Antibody Fv design against a DUF721 domain-containing protein

A leucine on the face of a helix, flanked by polar and charged side chains, marks this site on a DUF721 domain-containing protein from Candidatus Yanofskybacteria. All structures and outcomes here are computed, and only experiments could confirm any effect on binding.

Target sequence: MFKSLNSRIAKKYGKIAKIQNTNIEIEKSFKSFMTEQFGPVAKNISCTVVYDNKANYAVFKFTNKTAANELSLRINELKRFLDKSGLKIGRIIIQ

Starting Fv: VH: EVQLVESGGGLVQPGKSLKLSCEASGFTVRYGEMHWVRQAPGRGLESVAYIRGSGGDIKYADAVKGRFTVSRDNAKNLLFLQMNILKSEDTAMYYCARWFFGLSYWGQGTMVTVSS VL: DIQMTQSPSSLPASLGDRVTINCQASQDGFIYFNWYQQKPGKAPKLLIYYNDNLADGVPSRFSGSGSGRDSSFTISSLESEDIGSYYCQQRSQDSVTFGPGTKLEIK

The two are predicted to dock like this:
């Protein structure tokens, strides 16, 4: 049945797109948070986010260790900011 | 260039109030994490309070909780320290400082003397 | 508040000496240590941030370390301009506390 196969493909793509959208939403909200905390110069800070949907945690990976150290002092504020944006993350890990 | 200039210090009697100001230039206090640090004559440095960027927490040292209040005016780029119920132990040079990977920028301080 | 100790409280030293100052926080946790120099009548100046990073414009003879509750600050070869008071500072998520200071003097 062509309809059944197409439905399974669409469900798989929807799942992948949701995971990618969540990472993108976290990254966008994080960049807004960094701008609120540090101003426009924060756009020069490179950070990637990997969200684990099953364990409900986000890993923030920095190329600059001192930027990572600075964020680790603001985890509670970051959680509140993400929560206000509708992103309820259980655990935040800074690398 | 970042510059911080404190003002509002002076001689006050115990139990009275005083409001300190810090004028910032070269950055926006809305975004900055700002600190008040004091130093009694001949003594060491003591953290008084800090306020983080927009929407961030305000923290106070135990010795000043309930008596001191930090605020800011983002439009005028000013940081304030409202000091109420002043005690002789509050006599100190008061510094305004900006946190940017440590307290990287300091004003020259304003002296507060609490004496009868 | 987290309590801080700093030793020694006073340090007479000769030019060229290797100088070490130690600092300890009263609690464990994610604690970073900063180090400041203060000349008489002047505002403090940041030397070391987040344990071991040298602040801009600070000579390479200054270094720091930090692990757990402990931090160490070193001047590899003392110069006359290094005279003054030195303060460690702990920074955690909700707390900032200075150590009591070390007065560095020429013998």
């Amino acid at each position: 049945m062509f309809k059944s196969l197409n439905s399974r493909i669409a469900k798989k793509y929807g799942k992948i797109a949701k995971i990618q959208n969540t990472n993108i939403e976290i990254e966008k909200s994080f960049k807004s948070f960094m701008t609120e905390q540090f101003g426009p110069v924060a756009k020069n800070i490179s950070c990637t986010v990997v969200y684990d949907n099953k364990a409900n945690y986000a890993v923030f990976k920095f190329t600059n260790k001192t930027a990572a150290n600075e964020l680790s002092l603001r985890i509670n504020e970051l959680k509140r900011f993400l929560d206000k944006s509708g992103l309820k993350i259980g655990r935040i890990i800074i690398q | 260039e970042v510059q911080l200039v404190e003002s509002g210090g002076g001689l006050v009697q115990p139990g009275k109030s005083l409001k300190l100001s810090c004028e910032a230039s070269g950055f926006t206090v809305r975004y900055g994490e700002m600190h008040w640090v004091r130093q009694a004559p001949g003594r060491g440095l003591e953290s008084v309070a800090y306020i983080r960027g927009s929407g961030g927490d305000i923290k106070y040292a135990d010795a000043v909780k309930g008596r001191f209040t930090v605020s800011r005016d983002n439009a005028k780029n000013l940081l304030f320290l409202q000091m109420n119920i002043l005690k002789s132990e509050d006599t100190a040079m008061y510094y305004c400082a900006r946190w940017f990977f440590g307290l990287s920028y300091w004003g020259q301080g304003t002296m507060v003397t609490v004496s009868s | 508040d987290i309590q801080m100790t700093q030793s020694p409280s006073s340090l007479p030293a000769s030019l060229g000496d290797r100088v070490t100052i130690n600092c300890q926080a009263s609690q464990d946790g994610f604690i970073y240590f900063n180090w400041y120099q203060q000349k008489p009548g002047k505002a403090p100046k940041l030397l070391i941030y987040y344990n071991d990073n040298l602040a801009d414009g600070v000579p390479s003879r200054f270094s720091g370390s930090g692990s757990g509750r402990d931090s160490s600050f070193t001047i590899s070869s003392l110069e006359s301009e290094d005279i003054g008071s030195y303060y460690c500072q702990q920074r955690s998520q909700d707390s900032v506390t200075f150590g009591p200071g070390t007065k560095l003097e020429i013998k």

Binder residues carry H: for the heavy chain or L: for the light chain, and target residues have no prefix. Numbering is sequential along each chain. At the start, the light chain gathers around that leucine, Leu73, while the heavy chain meets Glu36, Glu70, Arg74 and Glu77. Each variant is built from and compared with the parent sequence, the best design so far.

Variant 1. Lysine goes in place of L:Gly29, a CDR-L1 residue with no steady target contact. The calculation is indifferent, and the parent sequence stays. The lysine finds no partner either, which probably explains the tie.

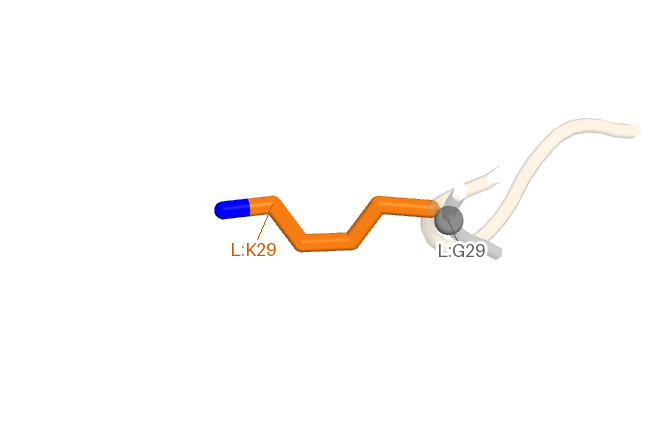
Lysine in place of L:Gly29, with the old residue gray and the new orange; target residues, blue in close-ups, are too distant to appear. These views use one predicted model apiece and draw its polar contacts as dashes; the text goes by what most predictions agree on, which may be fewer bonds.

Variant 2. Asparagine replaces H:Ser54 in CDR-H2, which hydrogen-bonds to Glu36 and, through its backbone, to Gln37. The two designs come out about level, so serine stays. Asparagine rests against Glu36 without either bond, suggesting that they contribute little here.

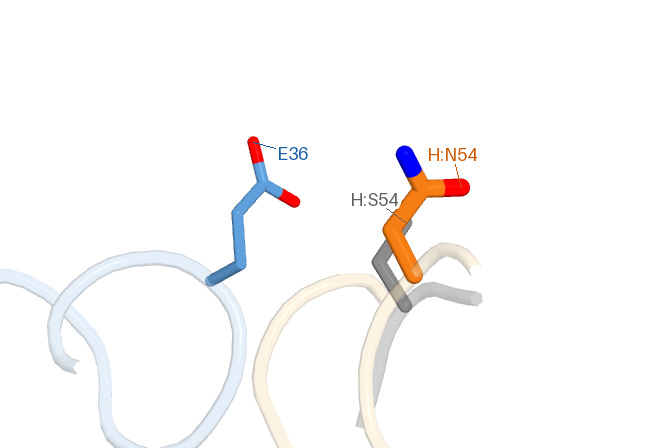
Asparagine in place of H:Ser54, beside Glu36.

Variant 3. Threonine goes in place of H:Asp57, which forms a salt bridge with Arg80 and a backbone hydrogen bond with Glu77, whose negative charge it shares. Leucine also replaces L:Tyr32, which hydrogen-bonds to Asn69 and Ser72 and lies against Asn69 and Leu73. The pair is favored by the calculation and is carried forward. Threonine hydrogen-bonds to Glu77, and leucine keeps the packing without the hydrogen bonds. Less repulsion and a good nonpolar fit are both plausible, but their shares cannot be separated.

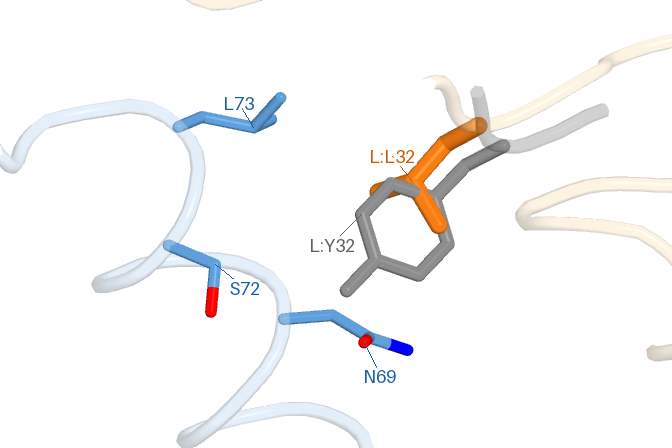
Leucine in place of L:Tyr32, with Asn69, Ser72 and Leu73.

Variant 4. Threonine replaces L:Leu32, which sits against Asn69 and Leu73. The calculation strongly disfavors this change, and leucine stays. No reliable binding arrangement emerges; threonine may be too short and polar to cover Leu73.

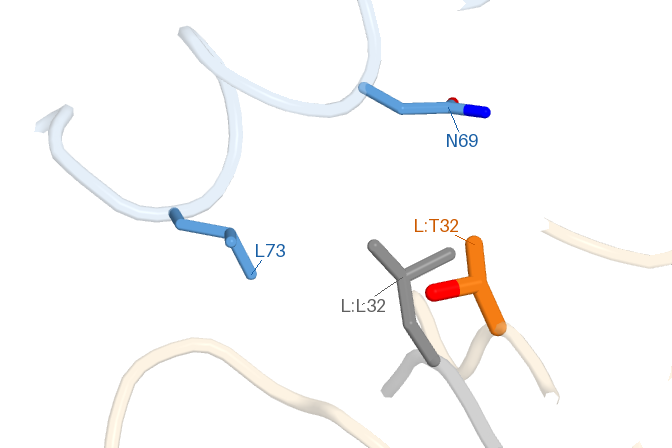
Threonine in place of L:Leu32, with Asn69 and Leu73.

Variant 5. Isoleucine goes in place of H:Arg52, which bridges to Glu77, hydrogen-bonds to the Leu73 backbone and lies against the like-charged Arg74. The result is about even, and arginine is retained. Isoleucine simply touches Glu77, so relief from repulsion may offset the lost bonds.

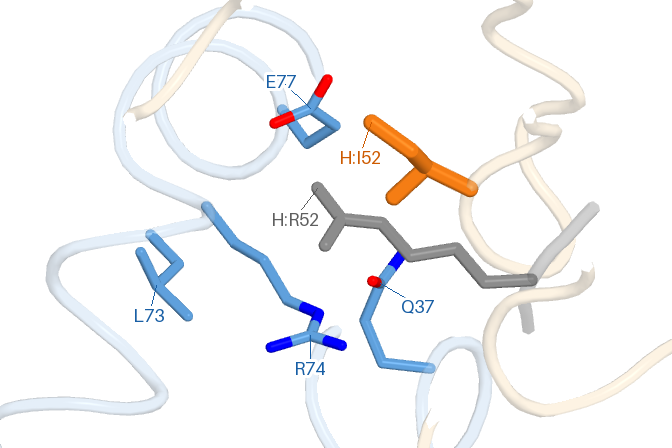
Isoleucine in place of H:Arg52, with Gln37, Leu73, Arg74 and Glu77.

Variant 6. Lysine replaces H:Gly55, a CDR-H2 residue that only grazes Glu36. The calculation has no clear preference, and glycine stays. Lysine forms a salt bridge with Glu36 but approaches the positive Lys84, and these effects may cancel.

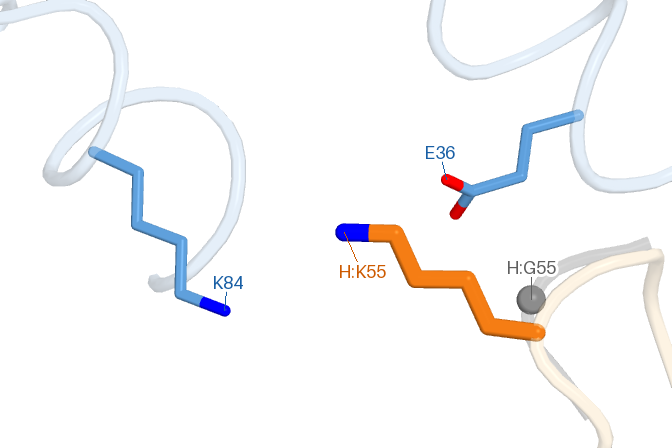
Lysine in place of H:Gly55, with Glu36 and Lys84.

Variant 7. Threonine replaces H:Gly55, at the edge of Glu36, and glutamine replaces L:Leu32, which contacts Asn69 and Leu73. This combination is disfavored by the calculation and dropped. Threonine just brushes Gln37 and Glu77, while glutamine keeps only Asn69. Losing cover on Leu73 is a likely cost, though neither change is tested alone.

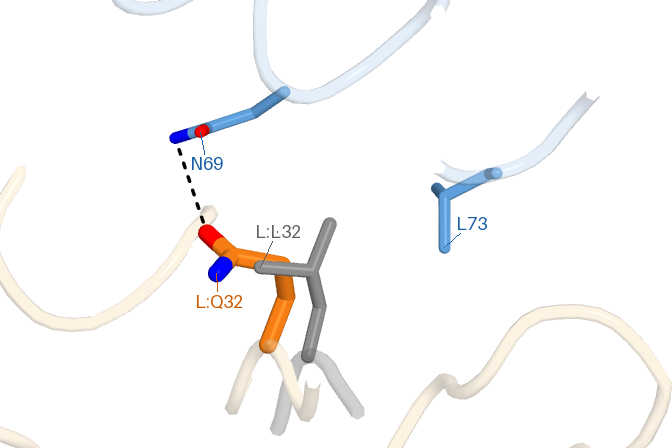
Glutamine in place of L:Leu32, with Asn69 and Leu73.

Variant 8. Tyrosine goes in place of H:Arg52, the neighbor of Leu73, Arg74 and Glu77, and methionine in place of L:Arg91, which rests on Leu73 from CDR-L3. Strongly disfavored by the calculation, the pair is discarded. The complex cannot be modelled with confidence, and the loss of either arginine could be responsible.

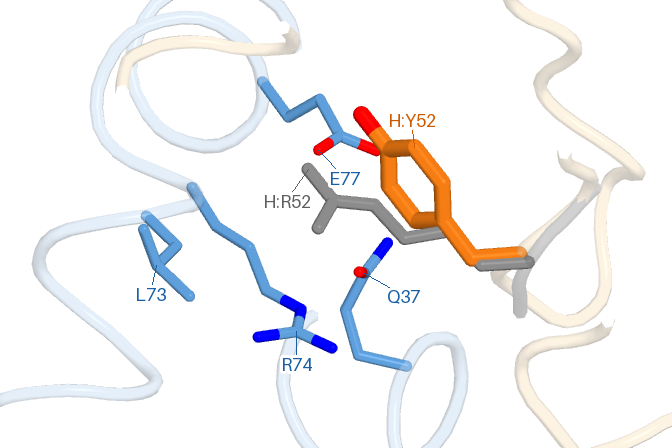
Tyrosine in place of H:Arg52, laid onto the parent's pose, with Gln37, Leu73, Arg74 and Glu77.

Variant 9. Glutamine replaces H:Phe101 in CDR-H3, whose ring lies against Thr66 and Glu70. The calculation favors this variant, which becomes the parent sequence. Glutamine keeps only Thr66, while L:Tyr50 regains contact with Leu73 and L:Phe30 leaves Asn69. These small shifts do not clearly explain the gain.

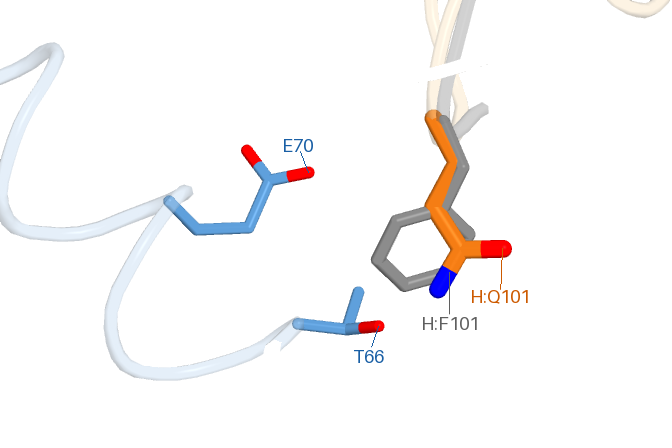
Glutamine in place of H:Phe101, with Thr66 and Glu70.

Variant 10. Alanine replaces H:Thr57, which hydrogen-bonds to Glu77, and serine replaces L:Arg91, which contacts Leu73. The calculation disfavors them by a wide margin, and neither is kept. No dependable complex is predicted. Both side chains shrink, so lost contact at either position could be the cause.

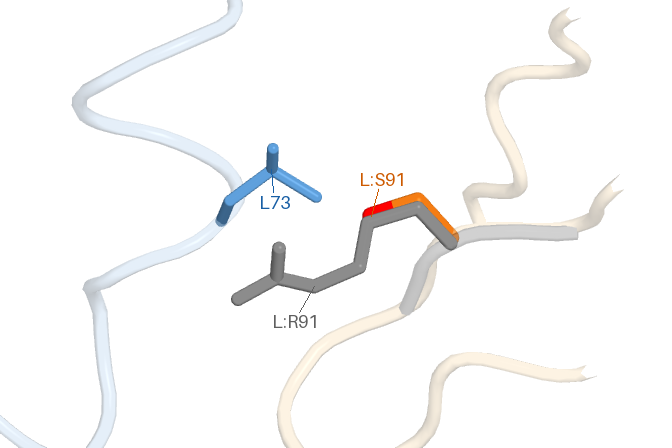
Serine in place of L:Arg91, laid onto the parent's pose, with Leu73.

Variant 11. Arginine goes in place of both H:Gly55, which skims Glu36, and H:Leu103, a CDR-H3 residue with no steady target contact. The variant is favored by the calculation, and both changes enter the parent sequence. H:Arg55 forms salt bridges with Glu36 and Glu77, despite nearby Lys84, while H:Arg103 still has no steady partner. H:Gln101 also leaves Thr66. Reaching two glutamates, where lysine reached one, may explain the gain, but an indirect effect of H:Arg103 remains possible.

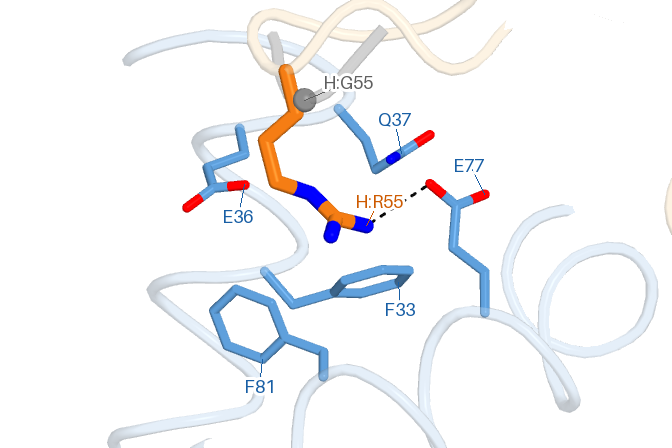
Arginine in place of H:Gly55, with Phe33, Glu36, Gln37, Glu77 and Phe81.

Variant 12. Leucine replaces H:Gly32 in CDR-H1, whose backbone hydrogen-bonds to that of Gln37, and asparagine replaces L:Arg91 beside Leu73. The calculation heavily disfavors the pair, leaving the parent sequence unchanged. The binding arrangement is uncertain. Leucine might crowd the close backbone approach, or the arginine might be missed.

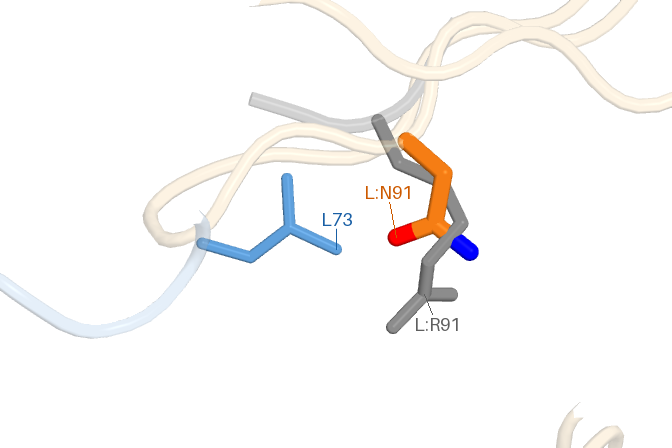
Asparagine in place of L:Arg91, laid onto the parent's pose, with Leu73.

Variant 13. Leucine alone goes in place of L:Arg91, which lies against Leu73. This too is strongly disfavored by the calculation, so arginine stays. Again no trustworthy complex emerges, this time from a single change. Nonpolar bulk appears insufficient: arginine's length or charge may matter, although its one contact does not explain so large an effect.

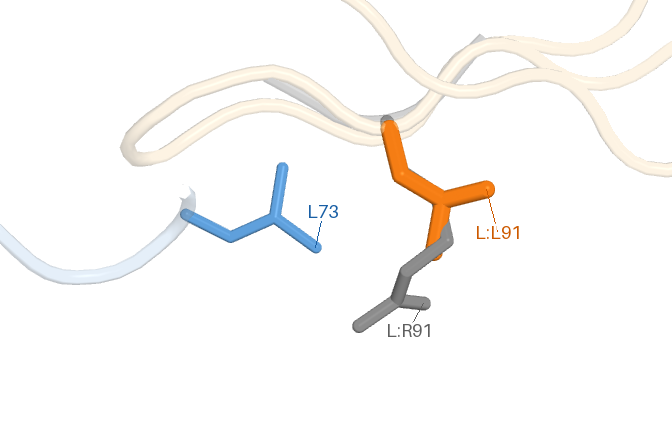
Leucine in place of L:Arg91, laid onto the parent's pose, with Leu73.

Variant 14. Phenylalanine returns in place of H:Gln101, which now touches Phe38, and isoleucine replaces L:Gly29, which has no steady target contact. The calculation disfavors the combination, and it is set aside. The ring reaches Phe38, Ile45, Thr66, Ala67 and Glu70, while isoleucine finds no partner. L:Arg91 gains a salt bridge with Glu70, but H:Arg52 loses its bridge with Glu77 and L:Phe30 leaves Ser72 and Leu73, losses that may outweigh the gains.

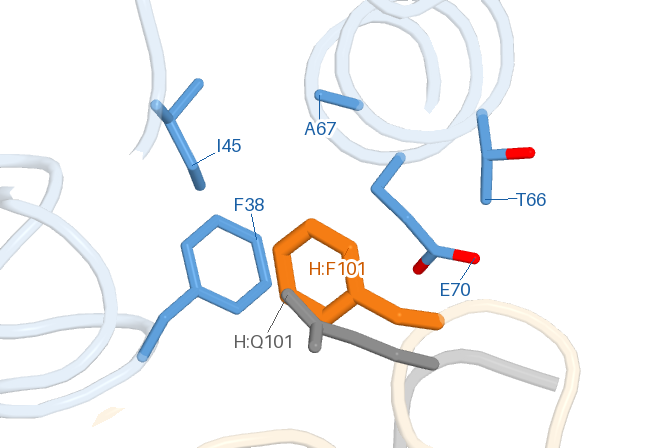
Phenylalanine in place of H:Gln101, with Phe38, Ile45, Thr66, Ala67 and Glu70.

Variant 15. Phenylalanine replaces H:Gln101, next to Phe38, as the only change. It is favored by the calculation and joins the parent sequence. The ring makes the same contacts without the losses elsewhere, implicating L:Ile29 in the previous result, perhaps through a distorted CDR-L1. This reverses variant 9, where the ring had touched only Thr66 and Glu70. Its value seems to depend on reaching the nonpolar Phe38, Ile45 and Ala67.

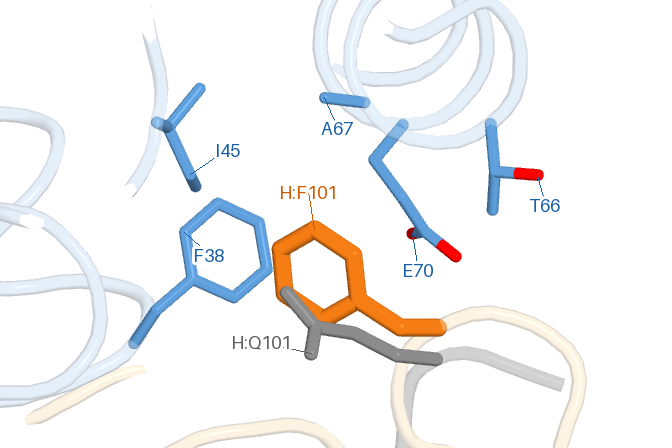
Phenylalanine in place of H:Gln101, among Phe38, Ile45, Thr66, Ala67 and Glu70.

Variant 16. Lysine goes in place of H:Gly53, which lightly touches Glu36 and Gln37 from CDR-H2. The calculation disfavors it, and glycine stays. Lysine leans on Gln37 without forming a salt bridge. H:Tyr31 leaves Gln37, the H:Arg52 bridge to Glu77 breaks and H:Ser54 loses its backbone bond to Glu36, suggesting that the long side chain displaces its neighbors.

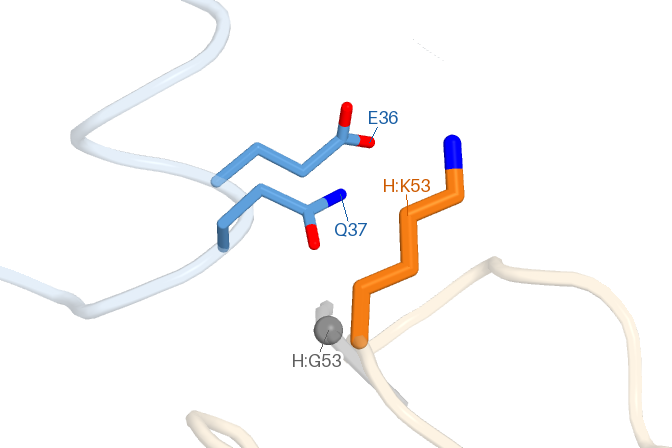
Lysine in place of H:Gly53, with Glu36 and Gln37.

Variant 17. Glutamate replaces L:Leu32, which covers Asn69 and Leu73. The change is disfavored by the calculation and is not kept. Glutamate loses both contacts and sits near the like-charged Glu70, and L:Tyr50 also leaves Leu73. Repulsion and lost packing probably outweigh a new bridge from L:Arg91 to Glu70.

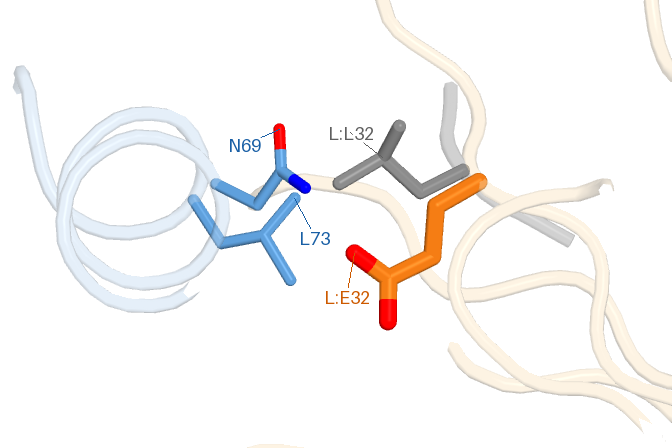
Glutamate in place of L:Leu32, with Asn69 and Leu73.

Variant 18. Aspartate replaces H:Gly53, on the fringe of Glu36 and Gln37. The calculation rates the two about equally, so glycine remains. Aspartate hydrogen-bonds to Gln37, which may compensate for the bonds that H:Arg52 and H:Thr57 lose to Glu77 and H:Ser54 loses to Glu36.

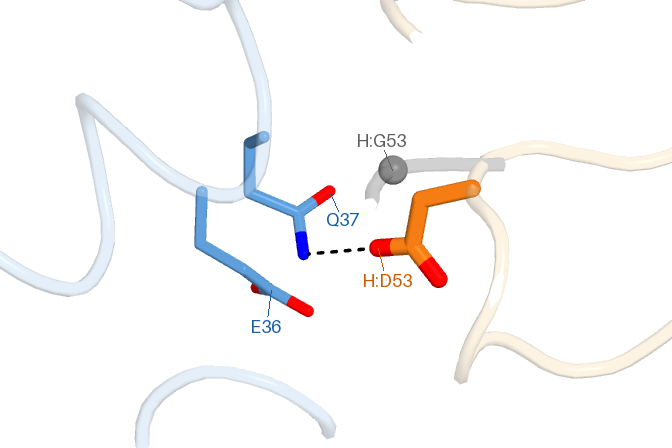
Aspartate in place of H:Gly53, with Glu36 and Gln37.

The best design overall is variant 15, strongly favored by the calculation over the start and modelled with a confident interface. It differs from the start at H:Arg55, H:Thr57, H:Arg103 and L:Leu32.

Final Fv: VH: EVQLVESGGGLVQPGKSLKLSCEASGFTVRYGEMHWVRQAPGRGLESVAYIRGSRGTIKYADAVKGRFTVSRDNAKNLLFLQMNILKSEDTAMYYCARWFFGRSYWGQGTMVTVSS VL: DIQMTQSPSSLPASLGDRVTINCQASQDGFILFNWYQQKPGKAPKLLIYYNDNLADGVPSRFSGSGSGRDSSFTISSLESEDIGSYYCQQRSQDSVTFGPGTKLEIK

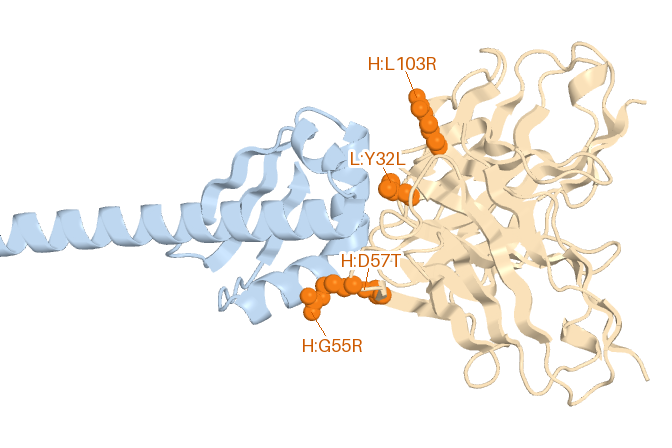
The final complex, with the target pale blue, the binder pale orange and side chains that differ from the start as orange spheres.

For this target, the predictions favor close cover of Leu73, supplied by L:Phe30, L:Leu32, L:Tyr50, L:Arg91 and L:Gln93. They favor leucine at L:32 over the polar or acidic threonine, glutamine and glutamate. They also favor keeping L:Arg91, since every variant lacking it loses a credible complex, though only the leucine change is isolated.

On the heavy chain, the predictions favor an aromatic ring at H:101 when it can reach Phe38 and Ile45. Near Glu36 and Glu77 they favor arginine at H:55 and a neutral hydrogen-bonding side chain at H:57, each supported only as part of a pair. Salt bridges from H:Glu33 to Arg74 and H:Arg52 to Glu77, and hydrogen bonds from H:Trp99 and L:Tyr50 to Glu70, persist in the final model. The changes to avoid are lysine at H:53, isoleucine at L:29 and those that strip packing from Leu73.